A minibinder for a Micrococcales helix-turn-helix regulator

The starting design is a helical minibinder of 93 residues that sits against a helix-turn-helix transcriptional regulator from Micrococcales. All structures and binding outcomes here come from a predictive model, and none is measured.

Target sequence: MTTDSPTPPTDSSTVPARLRDARETLGYTQEDVARALGLSRTAVHAFEHGKRKVSVDEITKLSHLYGRSVNWLIGEEPHPDVSGTALFRAASELSPKDREQVLKFAQFLAASPRNLDT

Starting binder sequence: SRARFERFIAIAKEIRRALVAEGLHSALVREFLIHAHAVKRYVENFEITPEVARAVNGHLAAAKRAAQRILDEEGGKMSPRLKALLRRYIDGN

The predicted pose of the binder on its target:
Amino acid sequence: MTTDSPTPPTDSSTVPARLRDARETLGYTQEDVARALGLSRTAVHAFEHGKRKVSVDEITKLSHLYGRSVNWLIGEEPHPDVSGTALFRAASELSPKDREQVLKFAQFLAASPRNLDT
Amino acid sequence: SRARFERFIAIAKEIRRALVAEGLHSALVREFLIHAHAVKRYVENFEITPEVARAVNGHLAAAKRAAQRILDEEGGKMSPRLKALLRRYIDGN
């Protein structure tokens, strides 16, 4: 049993990942969320990294703060659309040259007359 | 045009901090934050091509419209400083 794994989960469908996605979409810092909910920043960090579960009271407050349903936040709704947060987060880790290539590829796909046929 | 967008990003950061401090988190506030943050995400992650600038200006216009509605509908709940920040954002070029 490895309790000190160096790599956090990256699956965007998990509750911690959905909470982080919702916060980042609004541009809130963890400190902002802590202040809004009356929590410590450490508590926000912990539930966003899966170190603890959110309580019913906490998830209700987060639902109101983020404007996302409780069901969405806890993974009971399908993830119907990537809000672009995952893409922007991944892009922020790329070199400027690699970001340029991602944009060029996206522009190529957007211009393709048949990219919707599958 | 990057310098212009960066000025809006800086003002939006101050607005966000003030909104949090004053406990304002309505649907209009969320609409403003989404668009203002999208401006930041585009500017930080992409070269400013004509297509990117068009997208950024679209988000900026939407953020300004949301900011105006926040002033109009929630202004009675705000400090004078937060109102001044919102007006700076709306009126900026």

From the binder's first helix, R16 and V20 lie against target Y28 and D32, with R16 forming a salt bridge to D32. In the following loop, binder H25 touches target L65. The binder's second helix gathers R30, L33, I34 and H37 around target L26, while R30 and H37 also hydrogen bond to the target's backbone. Farther along, binder R41, Y42, N45, F46 and V52 meet a second target patch that includes F88 and L103.

Each round makes one or more substitutions in the parent sequence, meaning the best design so far, and is judged against it.

1. What does H25->V do in the loop after the binder's first helix? Prediction: the variant is expected to be a stronger binder. Histidine touches only target L65, whereas valine rests against both H64 and L65, and binder R30 gains a hydrogen bond to the backbone of target L65. A compact, branched, nonpolar side chain may fit this helix surface more snugly. V25 is carried forward.

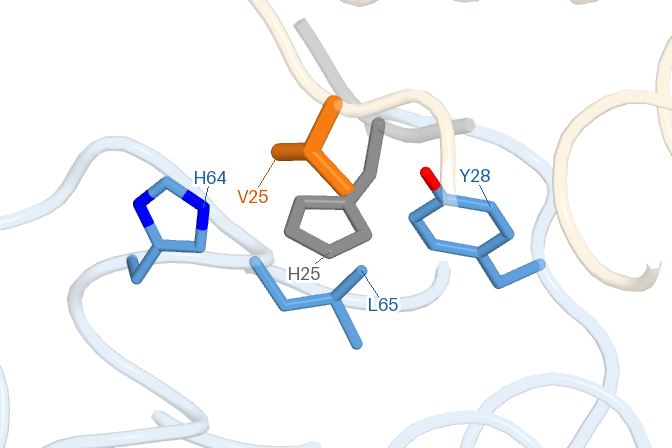
H25->V beside target Y28, H64 and L65, with the old side chain gray, the new one orange and target residues blue. These views use one predicted model apiece and draw its polar contacts as dashes; the discussion ignores those that don't recur across predictions.

2. How does the binder fare with R16->M in its first helix and E47->P in a loop? Prediction: the modelled affinity is far lower. In the parent sequence, R16 lies against target Y28 and pairs with D32, while E47 has no lasting contact. The model cannot place the variant reliably. Losing the salt bridge is a plausible cause, but proline also restricts the backbone, and the two effects are not separated.

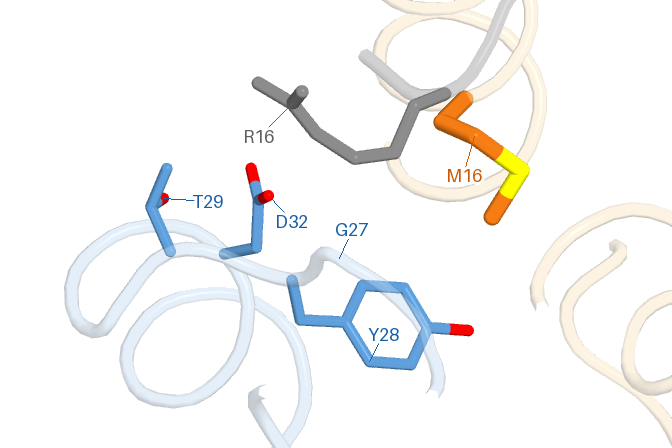
R16->M overlaid on the earlier design's pose, near target G27, Y28, T29 and D32.

3. What follows from L33->F in the binder's second helix? Prediction: by the model, the variant is far less likely to bind. Leucine nestles against target L26 and Y28, and with phenylalanine no dependable arrangement emerges. Both are hydrophobic, so the trouble is probably the size or shape of the rigid ring. L33 stays.

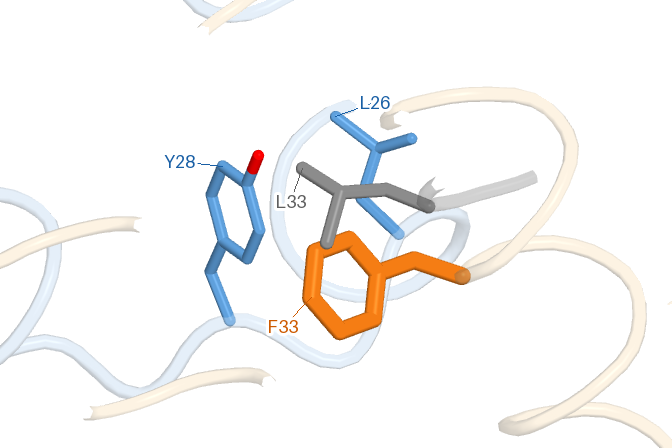
L33->F beside target L26 and Y28.

4. What is the effect of V20->R in the binder's first helix? Prediction: a much weaker binder is expected. Valine sits against target Y28 and D32, while the variant's placement is uncertain. Arginine could in principle pair with D32, but it may be too long for this space, and binder R16 already supplies a positive charge there. V20 is kept.

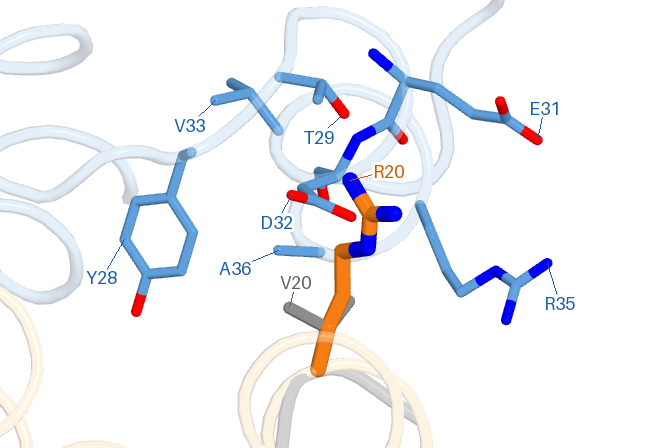
V20->R overlaid on the earlier design's pose, among target residues including Y28, D32 and R35.

5. How does R30->Y in the binder's second helix turn out? Prediction: computed affinity falls sharply. Arginine stretches along target L26, Y66 and G67 and hydrogen bonds to the backbone of H64 and L65. The tyrosine variant finds no convincing position. Its stiff ring probably cannot imitate the way arginine offers donors to the exposed carbonyls at a helix end. R30 remains.

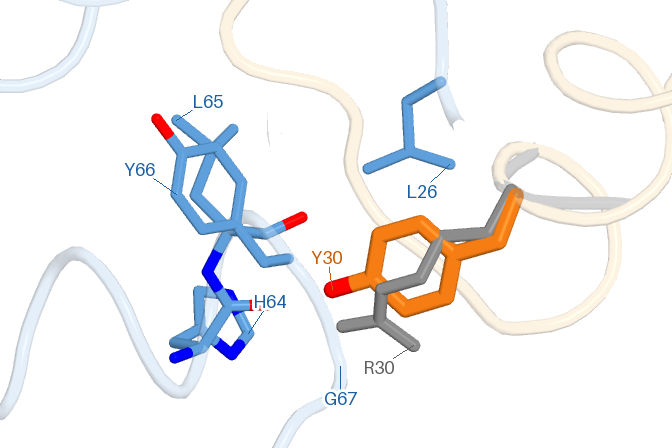
R30->Y overlaid on the earlier design's pose, with target L26 and H64 through G67.

6. What happens with S1->G at the binder's N terminus and R41->K in its second helix? Prediction: the modelled affinity is about the same. Neither position holds a steady contact before or after, as the starting contacts of R41 have already lapsed in the parent sequence. Binder R30 loses its hydrogen bond to the backbone of target L65, with no evident net cost. Neither substitution is retained.

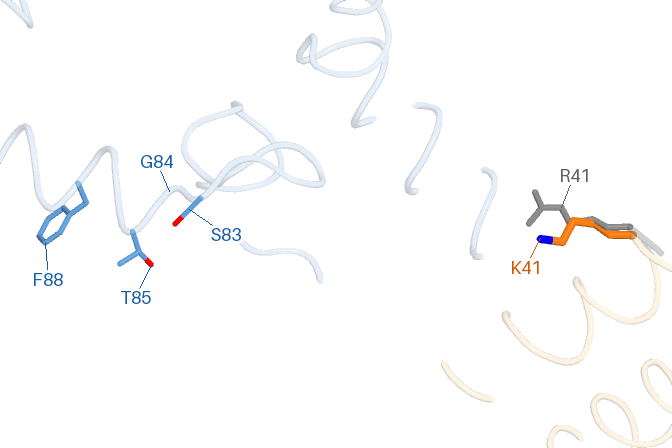
R41->K with target S83, G84, T85 and F88.

7. What comes of H37->N and N45->V, both in the binder's second helix? Prediction: the variant is more likely to bind, by the model. Like histidine, N37 touches target L26 and G27 and hydrogen bonds to the backbone of E24, but its amide also bonds to the backbone of T25. Binder N45 has no steady contact in the parent sequence, whereas V45 meets the nonpolar target residues F88 and A91. The binder also shifts on the target. Either substitution could be responsible, and both are carried forward.

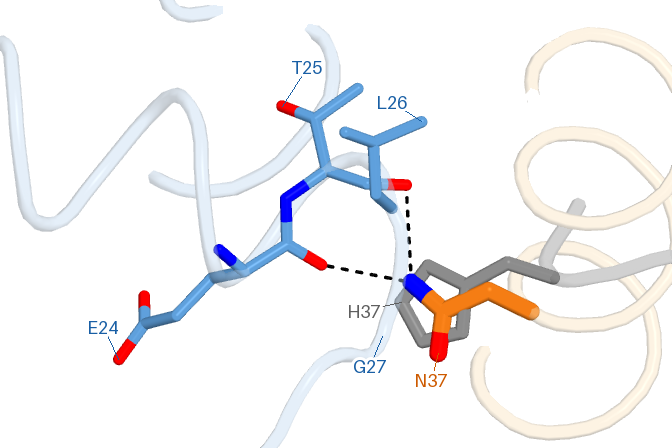
H37->N beside target E24, T25, L26 and G27.

8. What does R16->E do in the binder's first helix? Prediction: the variant is expected to be a far weaker binder. Arginine leans on target Y28 and forms the salt bridge with D32, and with glutamate the model settles on no clear complex. A negative side chain facing D32 would likely turn attraction into repulsion. The parent sequence stands.

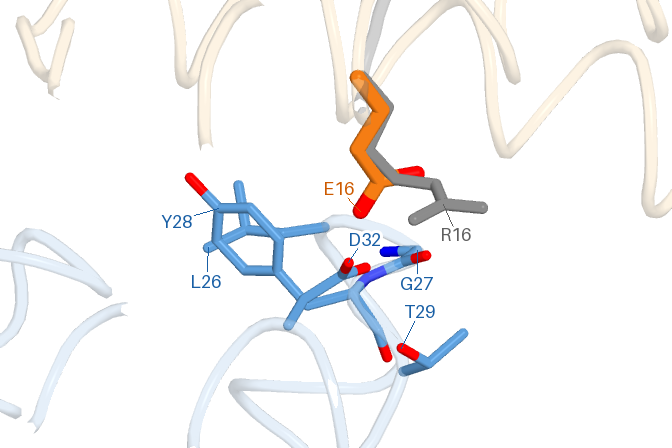
R16->E overlaid on the earlier design's pose, near target L26 through T29 and D32.

9. How does the binder respond to L33->V in its second helix? Prediction: affinity is computed to be much lower. Leucine reaches target L26 and Y28, but the valine variant cannot be positioned with confidence. Valine is shorter and less suited to helices, so it may leave a gap or unsettle the binder. Together with round 3, this suggests that being hydrophobic is not enough here. Leucine is retained.

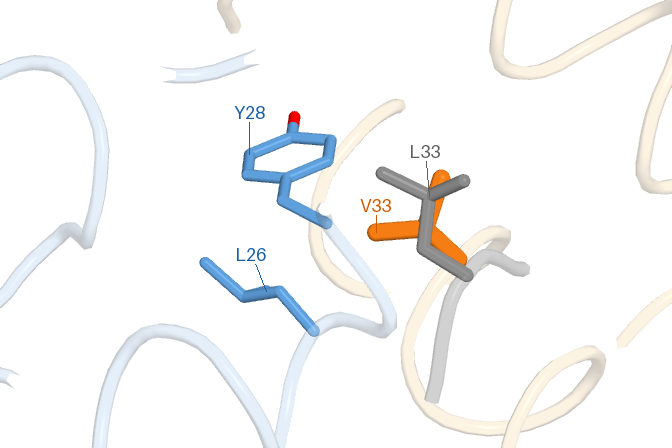
L33->V beside target L26 and Y28.

10. What is the result of R30->Q in the binder's second helix? Prediction: the model makes binding less likely. Glutamine keeps arginine's contact with target L26 and its hydrogen bond to the H64 backbone, and even adds a bond to the L65 backbone that the current parent sequence lacks. However, it loses touch with target Y66 and G67. Arginine's reach, and perhaps its charge, seems to matter beyond hydrogen bonding, and R30 stays.

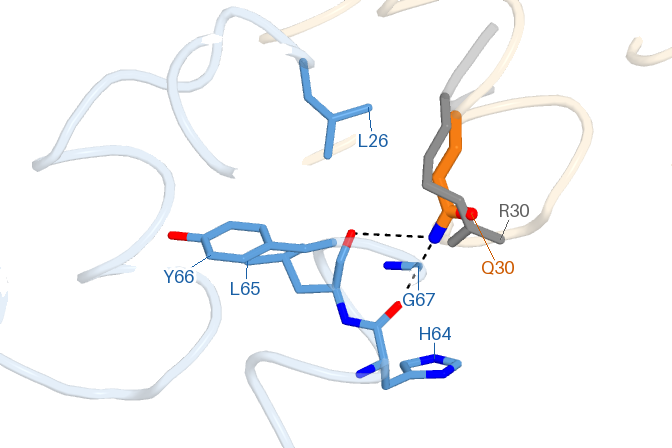
R30->Q with target L26, H64, L65, Y66 and G67.

11. What does E51->M bring to the binder's third helix? Prediction: the variant is expected to bind about as strongly as the parent sequence. Glutamate only grazes target Q107, while methionine lies against target L103. A new nonpolar contact in this region apparently adds little, and the substitution is set aside.

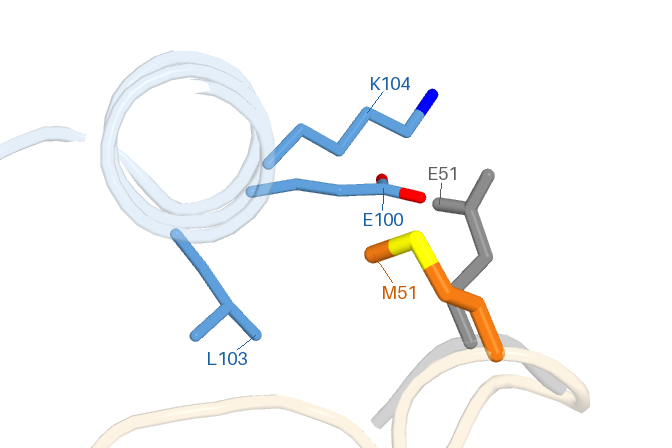
E51->M near target E100, L103 and K104.

12. What about E51->I at the same binder position? Prediction: computed affinity is essentially unchanged. Isoleucine makes fuller contact with target Q107 than glutamate does. Since a charged side chain and two nonpolar ones fare alike, this position probably contributes little. E51 remains.

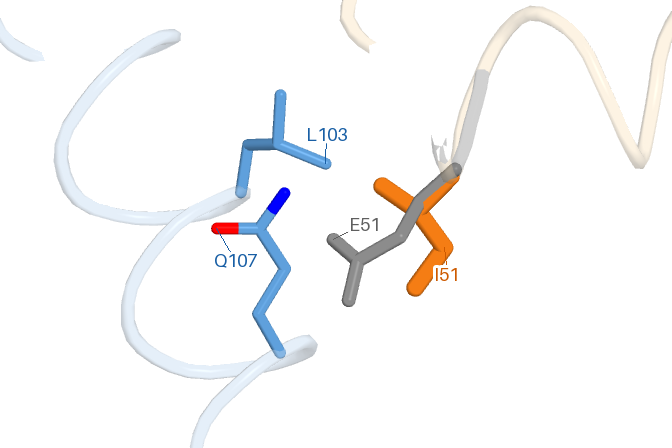
E51->I near target L103 and Q107, with the old binder overlaid on the new pose.

13. How do R16->S in the binder's first helix and L33->E in its second work together? Prediction: binding is far less likely, according to the model. Both original residues touch target Y28, with R16 also bridging to D32 and L33 meeting L26. The variant has no trustworthy placement. Serine cannot form the salt bridge, and glutamate would press a charge against a nonpolar surface, so either or both could be at fault. Neither is kept.

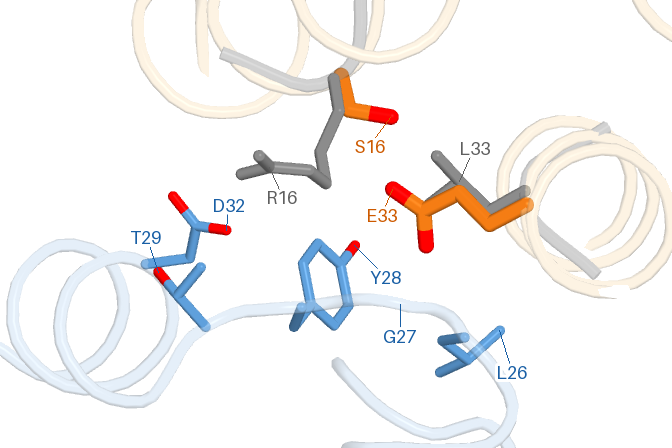
R16->S and L33->E overlaid on the earlier design's pose, near target L26 through T29 and D32.

14. What follows from R16->Y in the binder's first helix? Prediction: the modelled affinity drops steeply. Arginine engages target Y28 and D32, whereas the variant's contacts cannot be read reliably. Tyrosine might stack with Y28, but it has no positive charge for D32, a lack shared by every replacement tried at this position. R16 stays.

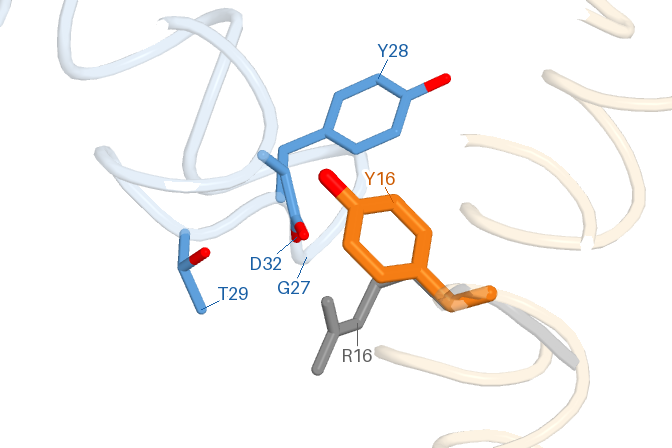
R16->Y overlaid on the earlier design's pose, with target G27, Y28, T29 and D32.

15. What happens with L33->Q in the binder's second helix and E51->S in its third? Prediction: this is expected to be a much weaker binder. In the parent sequence, L33 rests on target L26 and Y28, and E51 just brushes Q107. How the variant would sit is unresolved. Putting a polar amide at position 33 is the likelier cause, given the tolerance of position 51 in rounds 11 and 12, though neither substitution is tested alone. Both are dropped.

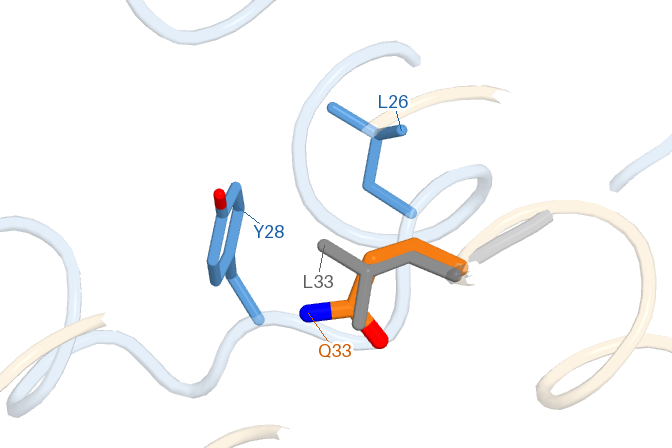
L33->Q overlaid on the earlier design's pose, beside target L26 and Y28.

16. What is the effect of V25->A in the loop after the binder's first helix? Prediction: the computed affinity is lower. Valine spans target H64 and L65, while alanine reaches only L65, as the original histidine does. All three residues fit the inference that covering H64 as well is useful. V25 is kept.

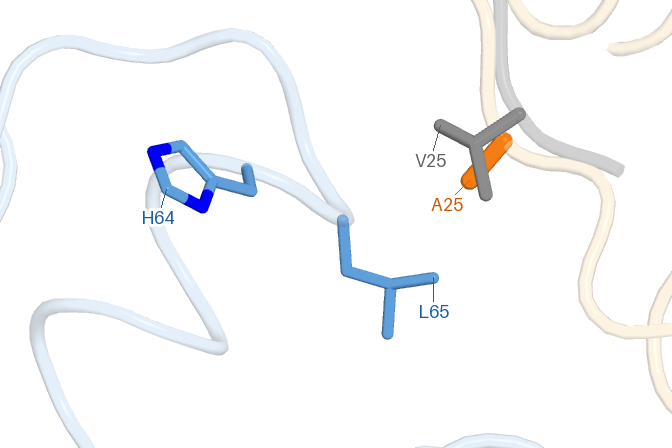
V25->A beside target H64 and L65.

17. How does V20->R in the first helix fare now that the binder carries N37 and V45? Prediction: the variant is again far less likely to bind, by the model. Valine now touches target R35 as well as Y28 and D32, and arginine leaves the complex poorly defined. Crowding would explain both attempts, and repulsion from target R35 may add to it. The parent sequence is unchanged.

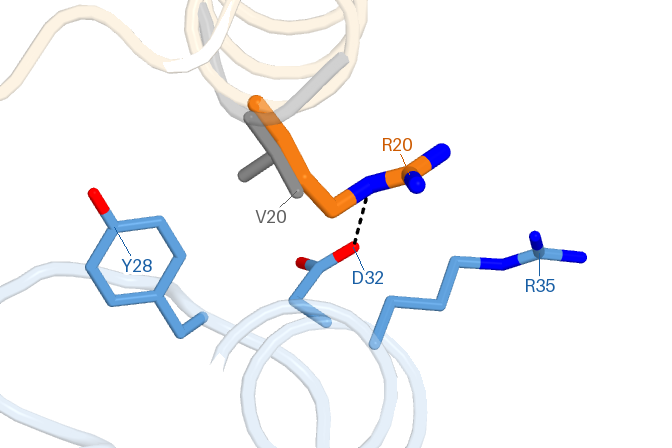
V20->R with target Y28, D32 and R35.

18. What does F46->H do in the loop after the binder's second helix? Prediction: a much stronger binder is expected. Phenylalanine lies against target F88 and L103, whereas histidine makes no lasting contact, and the binder shifts on the target. The contacts alone do not explain the gain. One possibility is that releasing this second patch lets the binder settle better around target L26 and Y28. H46 is carried forward.

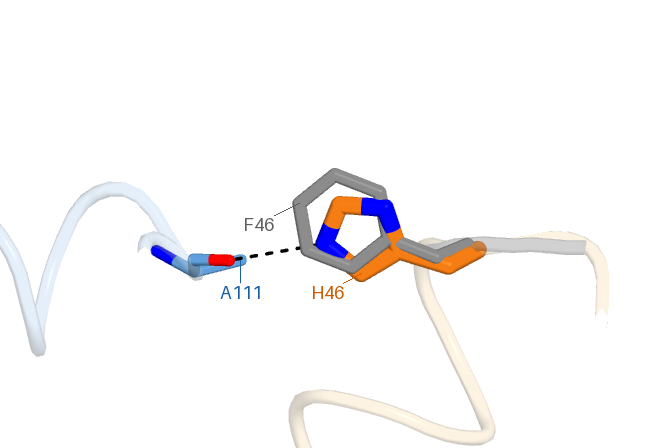
F46->H with target A111, the old binder overlaid on the new pose.

The best design overall comes from round 18 and combines H25->V, H37->N, N45->V and F46->H. Its predicted affinity is far higher than that of the starting design, and the model is confident about its interface.

Final binder sequence: SRARFERFIAIAKEIRRALVAEGLVSALVREFLIHANAVKRYVEVHEITPEVARAVNGHLAAAKRAAQRILDEEGGKMSPRLKALLRRYIDGN

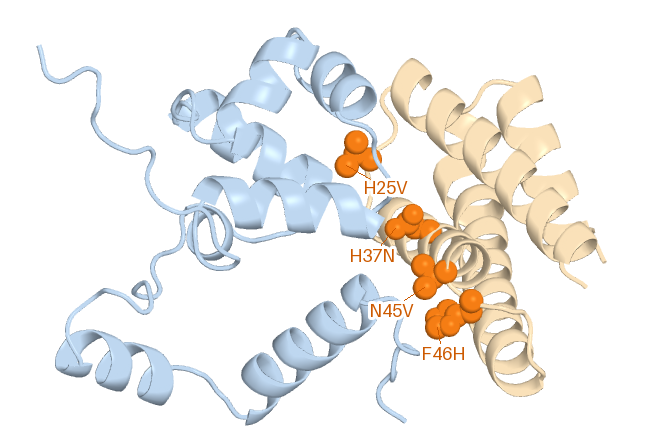
The whole final complex, with the target pale blue, the binder pale orange and side chains that differ from the start as orange spheres.

The predictions favor a binder focused on the target's surface from E24 to R35 and the neighboring stretch from H64 to G67. Binder positions 16, 20, 25, 30, 33, 34 and 37 carry this interface. The target patch around F88 and L103 is absent from it, and added contact from binder position 51 brings no predicted benefit.

On the binder's first helix, the model prefers arginine at 16, to lie against target Y28 and pair with D32, and a compact valine at 20. In the loop it prefers valine at 25, covering target H64 and L65. On the second helix it favors arginine at 30, which combines broad contact with backbone hydrogen bonding, and leucine at 33, fitted against target L26 and Y28. Binder I34 adds nonpolar contact with target L26 but is never varied. Asparagine at 37 appears to suit the backbone of target E24 and T25, although it is tested only alongside V45.

The predictions argue against removing the positive charge at binder position 16, putting a long, charged side chain at 20, shrinking 25 to alanine, or exchanging R30 for tyrosine or glutamine. They also disfavor a larger, smaller or polar residue at 33. At 46 they strongly prefer histidine to phenylalanine, even though that means less contact with the target.